# Reading the interface between a minibinder and a VOC family protein

The target, a VOC family protein from Alphaproteobacteria: MPATGLNHLSIPTSNLEKSVAFYREYFQMEPIPTYNFGFRTQYMRCGNQQVHVFELPETETRYQHFAMNVDDFMAVYEKASKAGLLDTTFGNPVNEMPDGSVQMYLRDPGGNLVEVDWPDARTLDQTKIPEWKKLSERHEQVGENLQATLYHTGR

The starting design, a minibinder of 90 residues: MSVFKEFLEFVLENADKLKDFEYPYVAFASLYFKFLYNKFGFYIPPSVENSEDYKEMKSFYRKMRDFLENNPDKFEEFVSLVKEKYKEFQ

Predicted complex (target, then binder):
Amino acid sequence: MPATGLNHLSIPTSNLEKSVAFYREYFQMEPIPTYNFGFRTQYMRCGNQQVHVFELPETETRYQHFAMNVDDFMAVYEKASKAGLLDTTFGNPVNEMPDGSVQMYLRDPGGNLVEVDWPDARTLDQTKIPEWKKLSERHEQVGENLQATLYHTGR
Amino acid sequence: MSVFKEFLEFVLENADKLKDFEYPYVAFASLYFKFLYNKFGFYIPPSVENSEDYKEMKSFYRKMRDFLENNPDKFEEFVSLVKEKYKEFQ
């Protein structure tokens, strides 16, 4: 039987209120009814999916992350840049992909790595993002690399 | 040549940027991961990763990140603690 979709993600934080406020401010996620698991937690709406925030011992990792689509890439970029949240774990925080999309990396208040995807670089003003680099300029893209794409919304 | 010493030098070279951010402890985490990327790319050699020098660096990083998270208004003390640790390497 096939999996039919991703249902939710669970992420840790050392401070539940701070992390909830961040996801409300940056991504307009709203808190929703949450089960009692015996530790502090909050479920957050993300479109028709959920992000679950757990106030449990922080388990910051270098590479583990998730990605979200947003309706305003520049607004998220500007807030994250001003707040010092842009992340360079993969070398550069804002990357144009061979499929013509753009990704940014940031970290939330719990230290979780978050990726934000935008389907079409041509709809953004690149001059407002000094960190913008093409992935192909850092790592050669050949053969099947050029066939890769993400499942973008609105393309 | 100590990876930990190099990390401390990198922090001190970039420390002034941290104090103006809304989340300075997150910016510090990003600085740590940037250092790791600059030094090793994606793969830390096992001999380095298992060394006491690297383990002590990672422990110090976590201690100082927690300090900055819990004391965002004590940035000068954060810098002083990094400088004190750096002195141990002469």

The site centered on target residues A83 to G91, where a helix ended and ran into a loop. Nearby lay the target's R107 and P109, and another target loop bearing E60, R62 and Y63. The binder laid helix 2 across this surface, with the loop before it near target A83, the loop after it near target Y63, and helix 4 reaching toward target E60.

Nothing was measured at the bench: all structures and effects on binding were computed predictions. A script chose the mutations, making each new design from the current lead, the best design up to that point.

## Helix 2, the loop after it and helix 4

The first design, S30A/Y61Q, gave a large predicted loss against the starting design. Binder S30, on helix 2, had formed hydrogen bonds to target D87 and the backbone of target L86, while binder Y61, on helix 4, had bonded to target E60. Alanine has no hydroxyl, and glutamine has less reach than tyrosine, so either mutation could have removed a polar anchor. The mutant could not be placed reliably on the target, and the starting design remained the current lead.

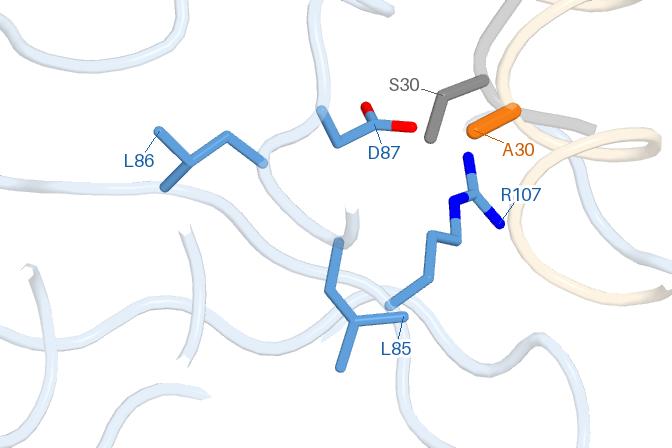
Binder mutation S30A beside target L85, L86, D87 and R107, with the old side chain in gray, the new one in orange and target residues in blue. In every panel, a dashed line is a polar contact in that particular model; some don't hold up in repeat predictions, and the text doesn't count them.

F42L produced a predicted gain and became the current lead. In the loop after helix 2, leucine did what phenylalanine had done, resting against target F90 while its backbone formed a hydrogen bond to target Y63. Elsewhere, binder V26 and R65 gained packing against target P109 and E60, respectively, while binder Y23 and F33 lost theirs against target A83 and T89. An aromatic ring seemed unnecessary here, although the contacts did not show why leucine did better.

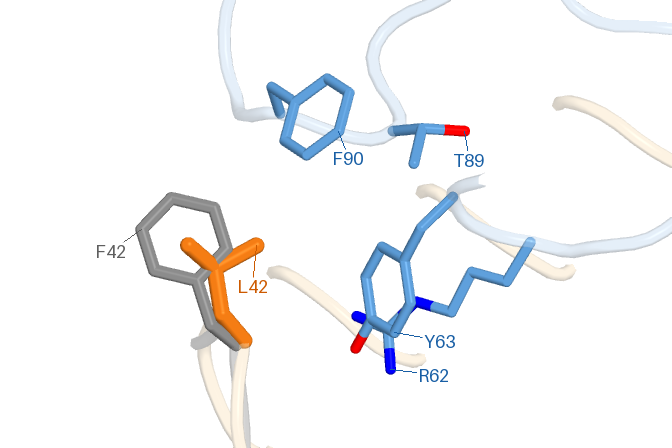
Binder mutation F42L with target R62, Y63, T89 and F90.

E69D, on helix 4, brought a predicted loss and was dropped. The shorter aspartate kept glutamate's hydrogen bond to target S14 and added a salt bridge and a backbone hydrogen bond with target K18, so the contacts did not explain the result. One possible cost was that aspartate generally suits a helix less well than glutamate.

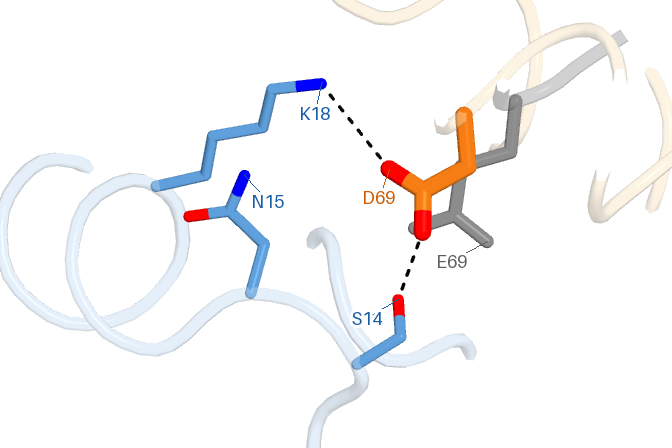
Binder mutation E69D with target S14, N15 and K18.

With V26K came a large predicted loss, and valine stayed. This helix 2 residue had nestled against target L85, R107 and P109, whereas the lysine version yielded no dependable model of the complex. A long, positively charged side chain was probably a poor match for a largely nonpolar patch bordered by an arginine.

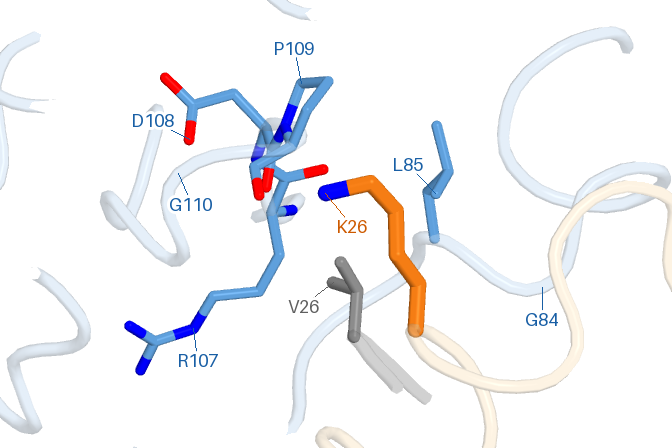
Binder mutation V26K among target G84, L85, R107 and P109.

## The loops on either side of helix 2

F21M resulted in a predicted loss and was not kept. In the loop before helix 2, methionine lay against target A83 and G84 just as phenylalanine had. Those small residues offer a shallow surface, which a flexible methionine may have covered less steadily, but the unchanged contacts gave no direct explanation.

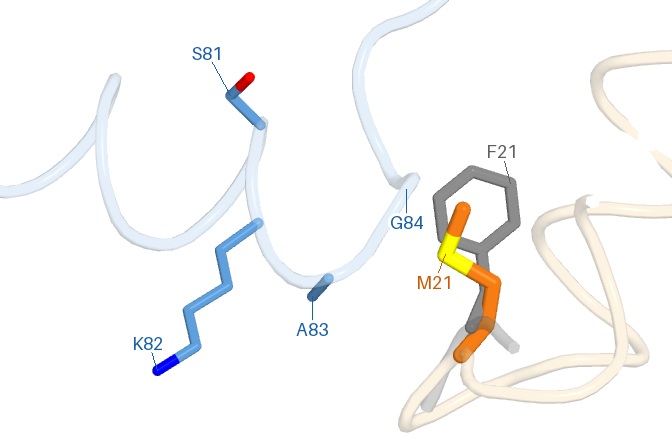
Binder mutation F21M with target S81, K82, A83 and G84.

E22M/L42V altered both flanking loops, and the outcome was a predicted loss. Binder M22 still touched target A83 and removed the close approach between the negative charges of binder E22 and target E25. Binder V42 kept the backbone hydrogen bond to target Y63 but no longer reached target F90. Valine may have been too short, though the pair could not separate that effect from the methionine's. Neither mutation was carried forward.

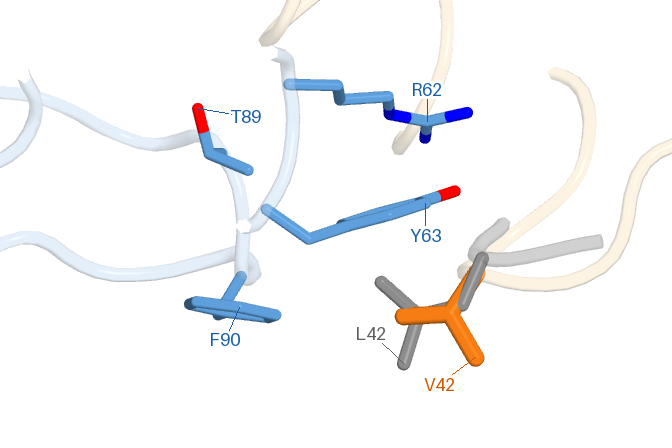
Binder mutation L42V with target R62, Y63, T89 and F90.

## The aromatic side chains and their neighbors

Y23K/Y37W led to a large predicted loss and was discarded. Binder Y23, in the loop before helix 2, had covered target L85 and P109. Binder Y37, on the helix, had leaned on target F90 and G91 and formed a hydrogen bond to target R138. Lysine replaced a broad ring with a charged chain, and tryptophan added bulk while removing the hydroxyl. Either could have been disruptive, and no trustworthy bound arrangement emerged to distinguish them.

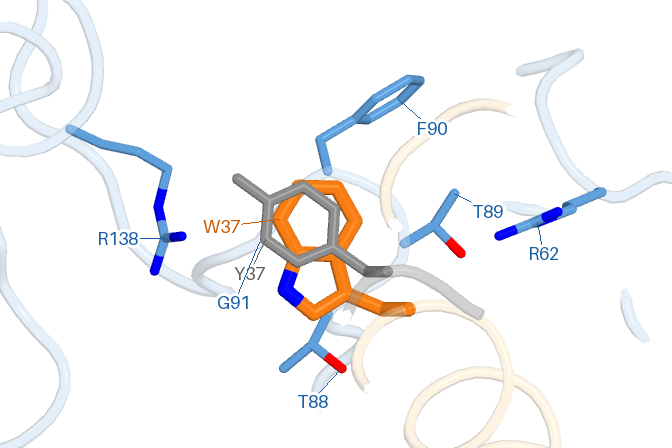
Binder mutation Y37W with target R62, T88, T89, F90, G91 and R138.

For F33L/Y37N, the predicted loss was also large. The ring of binder F33 had lain against target E60, R62 and R107, and binder Y37 had met target F90, G91 and R138. Aromatic faces pair well with arginines, and removing both rings plausibly stripped helix 2 of much of its contact surface. The binder's placement became uncertain, neither mutation could be blamed alone, and the current lead stood.

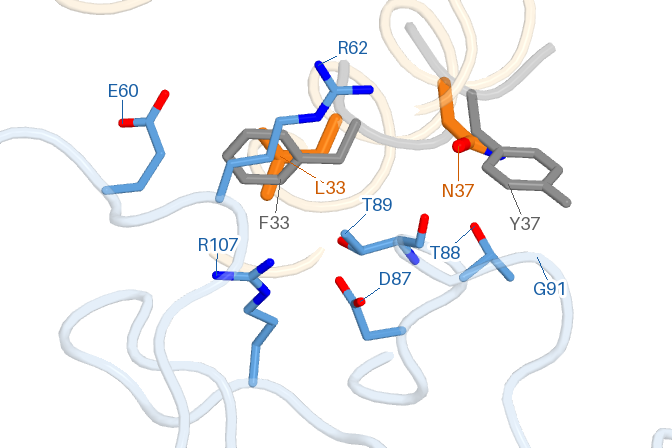
Binder mutations F33L/Y37N with target E60, R62, T89, G91 and R107.

L36I/E69P likewise showed a large predicted loss and was set aside. Binder L36, on helix 2, had rested against target R62, and binder E69 had bonded to target S14. Isoleucine branches close to the backbone, and proline lacks the amide hydrogen used in helical hydrogen bonding, so either might have disturbed its helix. Without a credible model of the complex, this remained an inference.

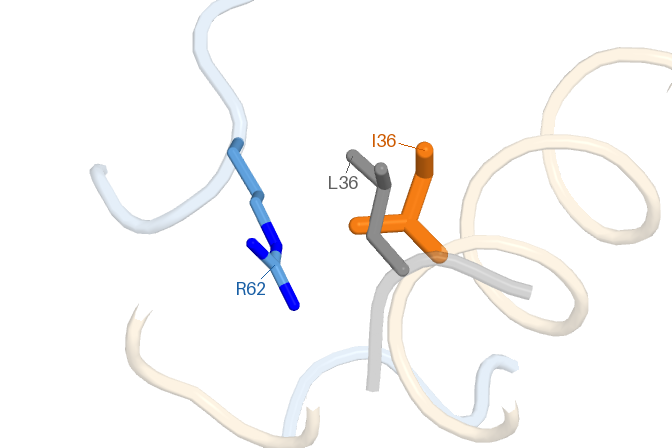
Binder mutation L36I beside target R62.

## Along the target's A83 to T89 stretch

L8A/F21L delivered a predicted gain, and both mutations joined F42L in the current lead. Binder position 8, on helix 1, had no consistent contact with the target before or after, and binder L21 covered target A83 and G84 as phenylalanine had.

The differences appeared elsewhere. Binder Y23 gained packing and a backbone-to-backbone hydrogen bond with target A83, and binder S30 settled against target D87. Meanwhile, binder L36 lost touch with target R62, and binder Y37 with target G91 and R138. The loop before helix 2 may have seated more closely, but neither mutation was tried alone, so the credit belonged to the pair.

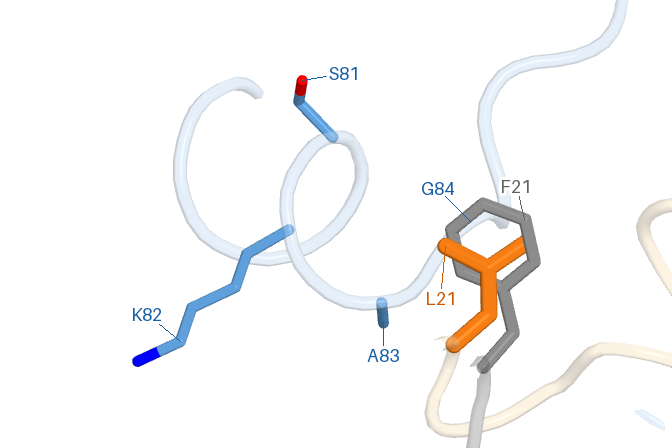
Binder mutation F21L with target S81, K82, A83 and G84.

V26W/E69D ended in a large predicted loss and was not adopted. Tryptophan kept valine's contacts with target L85 and R107, spread across target D108 to G111, and formed a hydrogen bond to the backbone of target D108. Binder D69 preserved the salt bridge that E69 by then made with target K18. However, salt bridges from binder K58 to target E60 and from binder R65 to target E58 disappeared. The bulky ring may have shifted the binder, although E69D had been unfavorable alone and could have contributed.

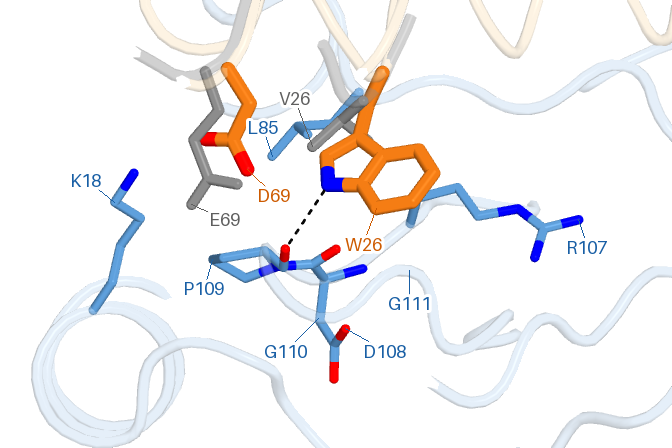
Binder mutations V26W/E69D with target K18, L85 and R107 through G111.

K34Q, on helix 2, earned a predicted gain and was added to the current lead. Lysine had simply rested against target T88, whereas glutamine formed a hydrogen bond to it and touched target T89 as well. A neutral amide can both donate and accept hydrogen bonds, which probably suited this threonine-bearing loop. Contacts around target E60 also rearranged: binder Y61 gained a hydrogen bond and packing, binder R65 gained packing, and binder K58 lost its salt bridge. That lysine also ceased to sit near the like charge of target R62.

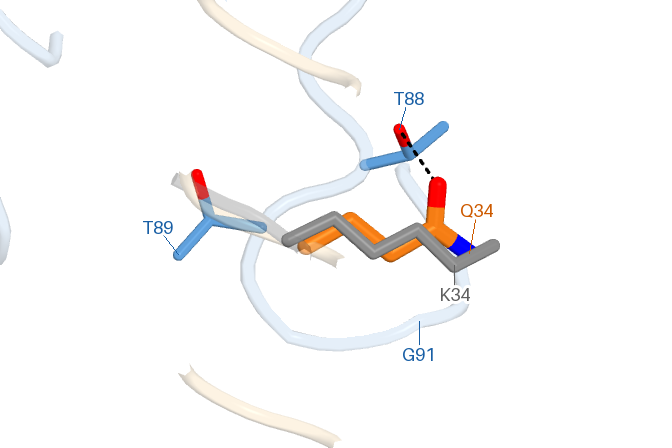
Binder mutation K34Q with target T88, T89 and G91.

## The patch around target A83, L85 and P109

Y23R caused a large predicted loss, so tyrosine was retained. It had contacted target A83, L85 and P109, with a backbone-to-backbone hydrogen bond to A83. Arginine kept only the contact with target L85, and binder L21 also came away from target A83. The ring seemed to help hold this loop against a nonpolar surface, a reading consistent with the earlier design containing Y23K.

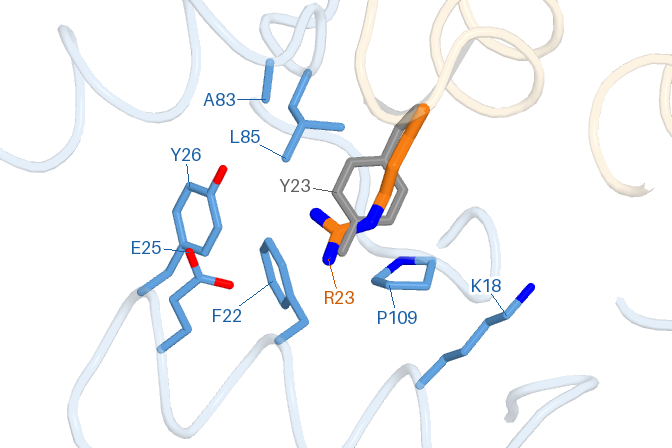
Binder mutation Y23R with target K18, E25, A83, L85 and P109.

E22M, this time alone, registered a large predicted loss and was rejected. It removed the apparent repulsion with target E25, but methionine made no lasting contact where glutamate had touched target A83. Binder Y23 lost its packing and backbone bond with target A83, and binder S30 lost a hydrogen bond to the backbone of target T88. New packing by binder V26 and L36 evidently did not compensate.

Glutamate may have supported a useful loop shape despite its charge. Methionine had kept contact with target A83 in the earlier E22M/L42V design, so its effect probably depended on the surrounding sequence.

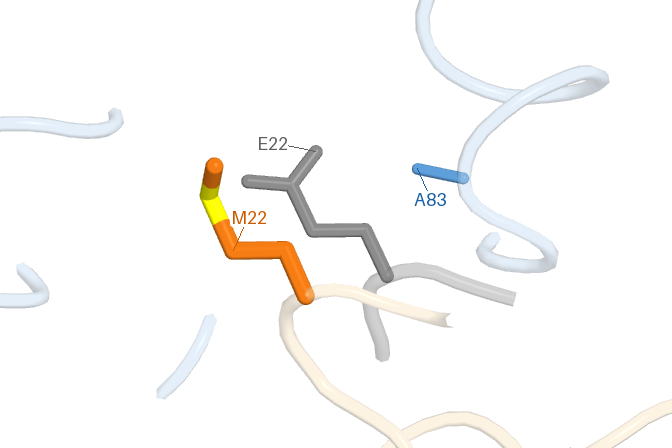
Binder mutation E22M beside target A83.

A large predicted loss followed L21D/V26I, leaving the current lead unchanged. Binder D21 still touched target G84 but lost target A83, while binder I26 added target P109 to valine's contacts with target L85 and R107. The salt bridge between binder E69 and target K18 also disappeared. A carboxylate was plausibly a poor substitute for leucine against alanine and glycine, but the extra bulk of isoleucine could not be ruled out as a cause.

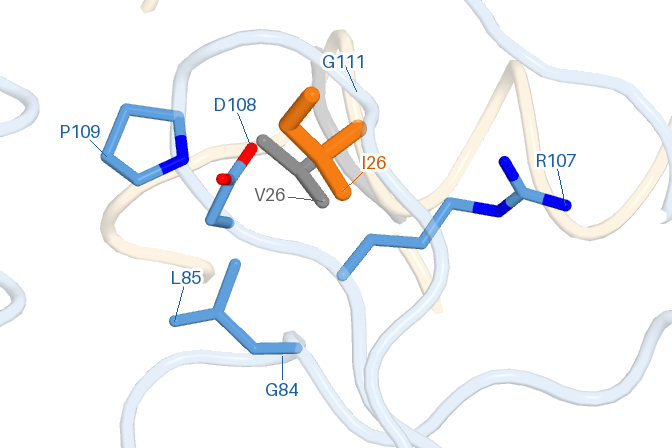
Binder mutation V26I with target G84, L85, R107 and P109.

V26R gave a large predicted loss and was not carried forward. Arginine retained the contacts with target L85 and R107, reached target P109 and G111, and formed a salt bridge with target E60, while binder Q34 lost contact with target T89. These contacts did not account for so large a change. As with lysine, the cost of fitting a long, charged side chain beside target R107 may have outweighed any benefit.

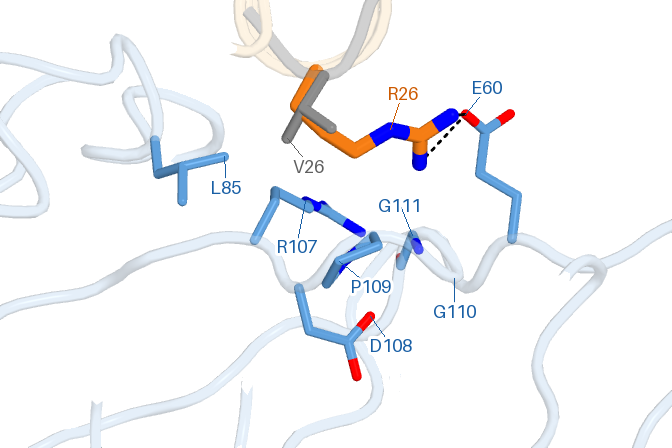
Binder mutation V26R with target E60, L85, R107, P109 and G111.

## What this target wants from a binder

The best design overall carried L8A/F21L/K34Q/F42L and showed a large predicted gain over the start, with a confidently modelled interface.

Its sequence: MSVFKEFAEFVLENADKLKDLEYPYVAFASLYFQFLYNKFGLYIPPSVENSEDYKEMKSFYRKMRDFLENNPDKFEEFVSLVKEKYKEFQ

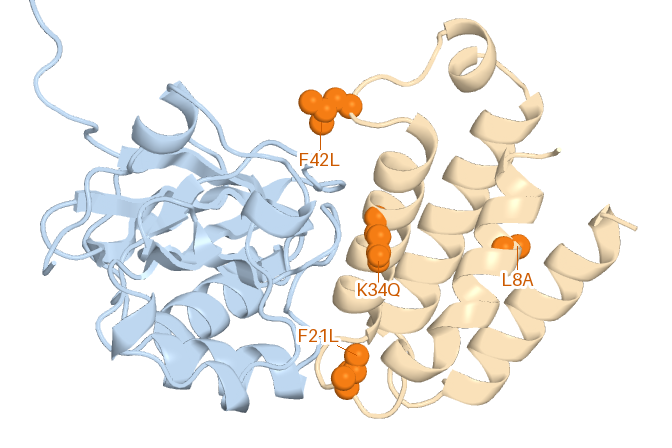
The whole final complex, with the target in pale blue, the binder in pale orange and the side chains of L8A/F21L/K34Q/F42L as orange spheres.

At the target's A83, G84, L85 and P109 patch, the predictions favored nonpolar coverage: leucine at binder position 21 (tested only together with A8), tyrosine at 23 and a compact valine at 26. Glutamate was preferred to methionine at binder position 22, despite nearby target E25. Binder Y25 also contacted target P109 but was never varied.

Along target D87 to T89, the predictions favored neutral hydrogen-bonding side chains, most clearly binder Q34, with S30 supported only by a paired mutation. The best design kept the rings of binder F33 and Y37 against target residues including R62, F90 and R107. Leucine was preferred at binder position 42, where it finally rested against target Y63. On helix 4, binder Y61 and R65 engaged target E60, and binder E69 paired with target K18.

The predictions argued against long, positively charged side chains at binder positions 23 and 26, methionine at 21 or 22, and aspartate at 69. Paired mutations gave less specific warnings against extra bulk at 26, charge at 21, a shorter side chain at 42, proline at 69 and replacement of the aromatic residues at 33, 37 and 61. Added contacts alone were a poor guide, since several designs gained them and still showed a predicted loss.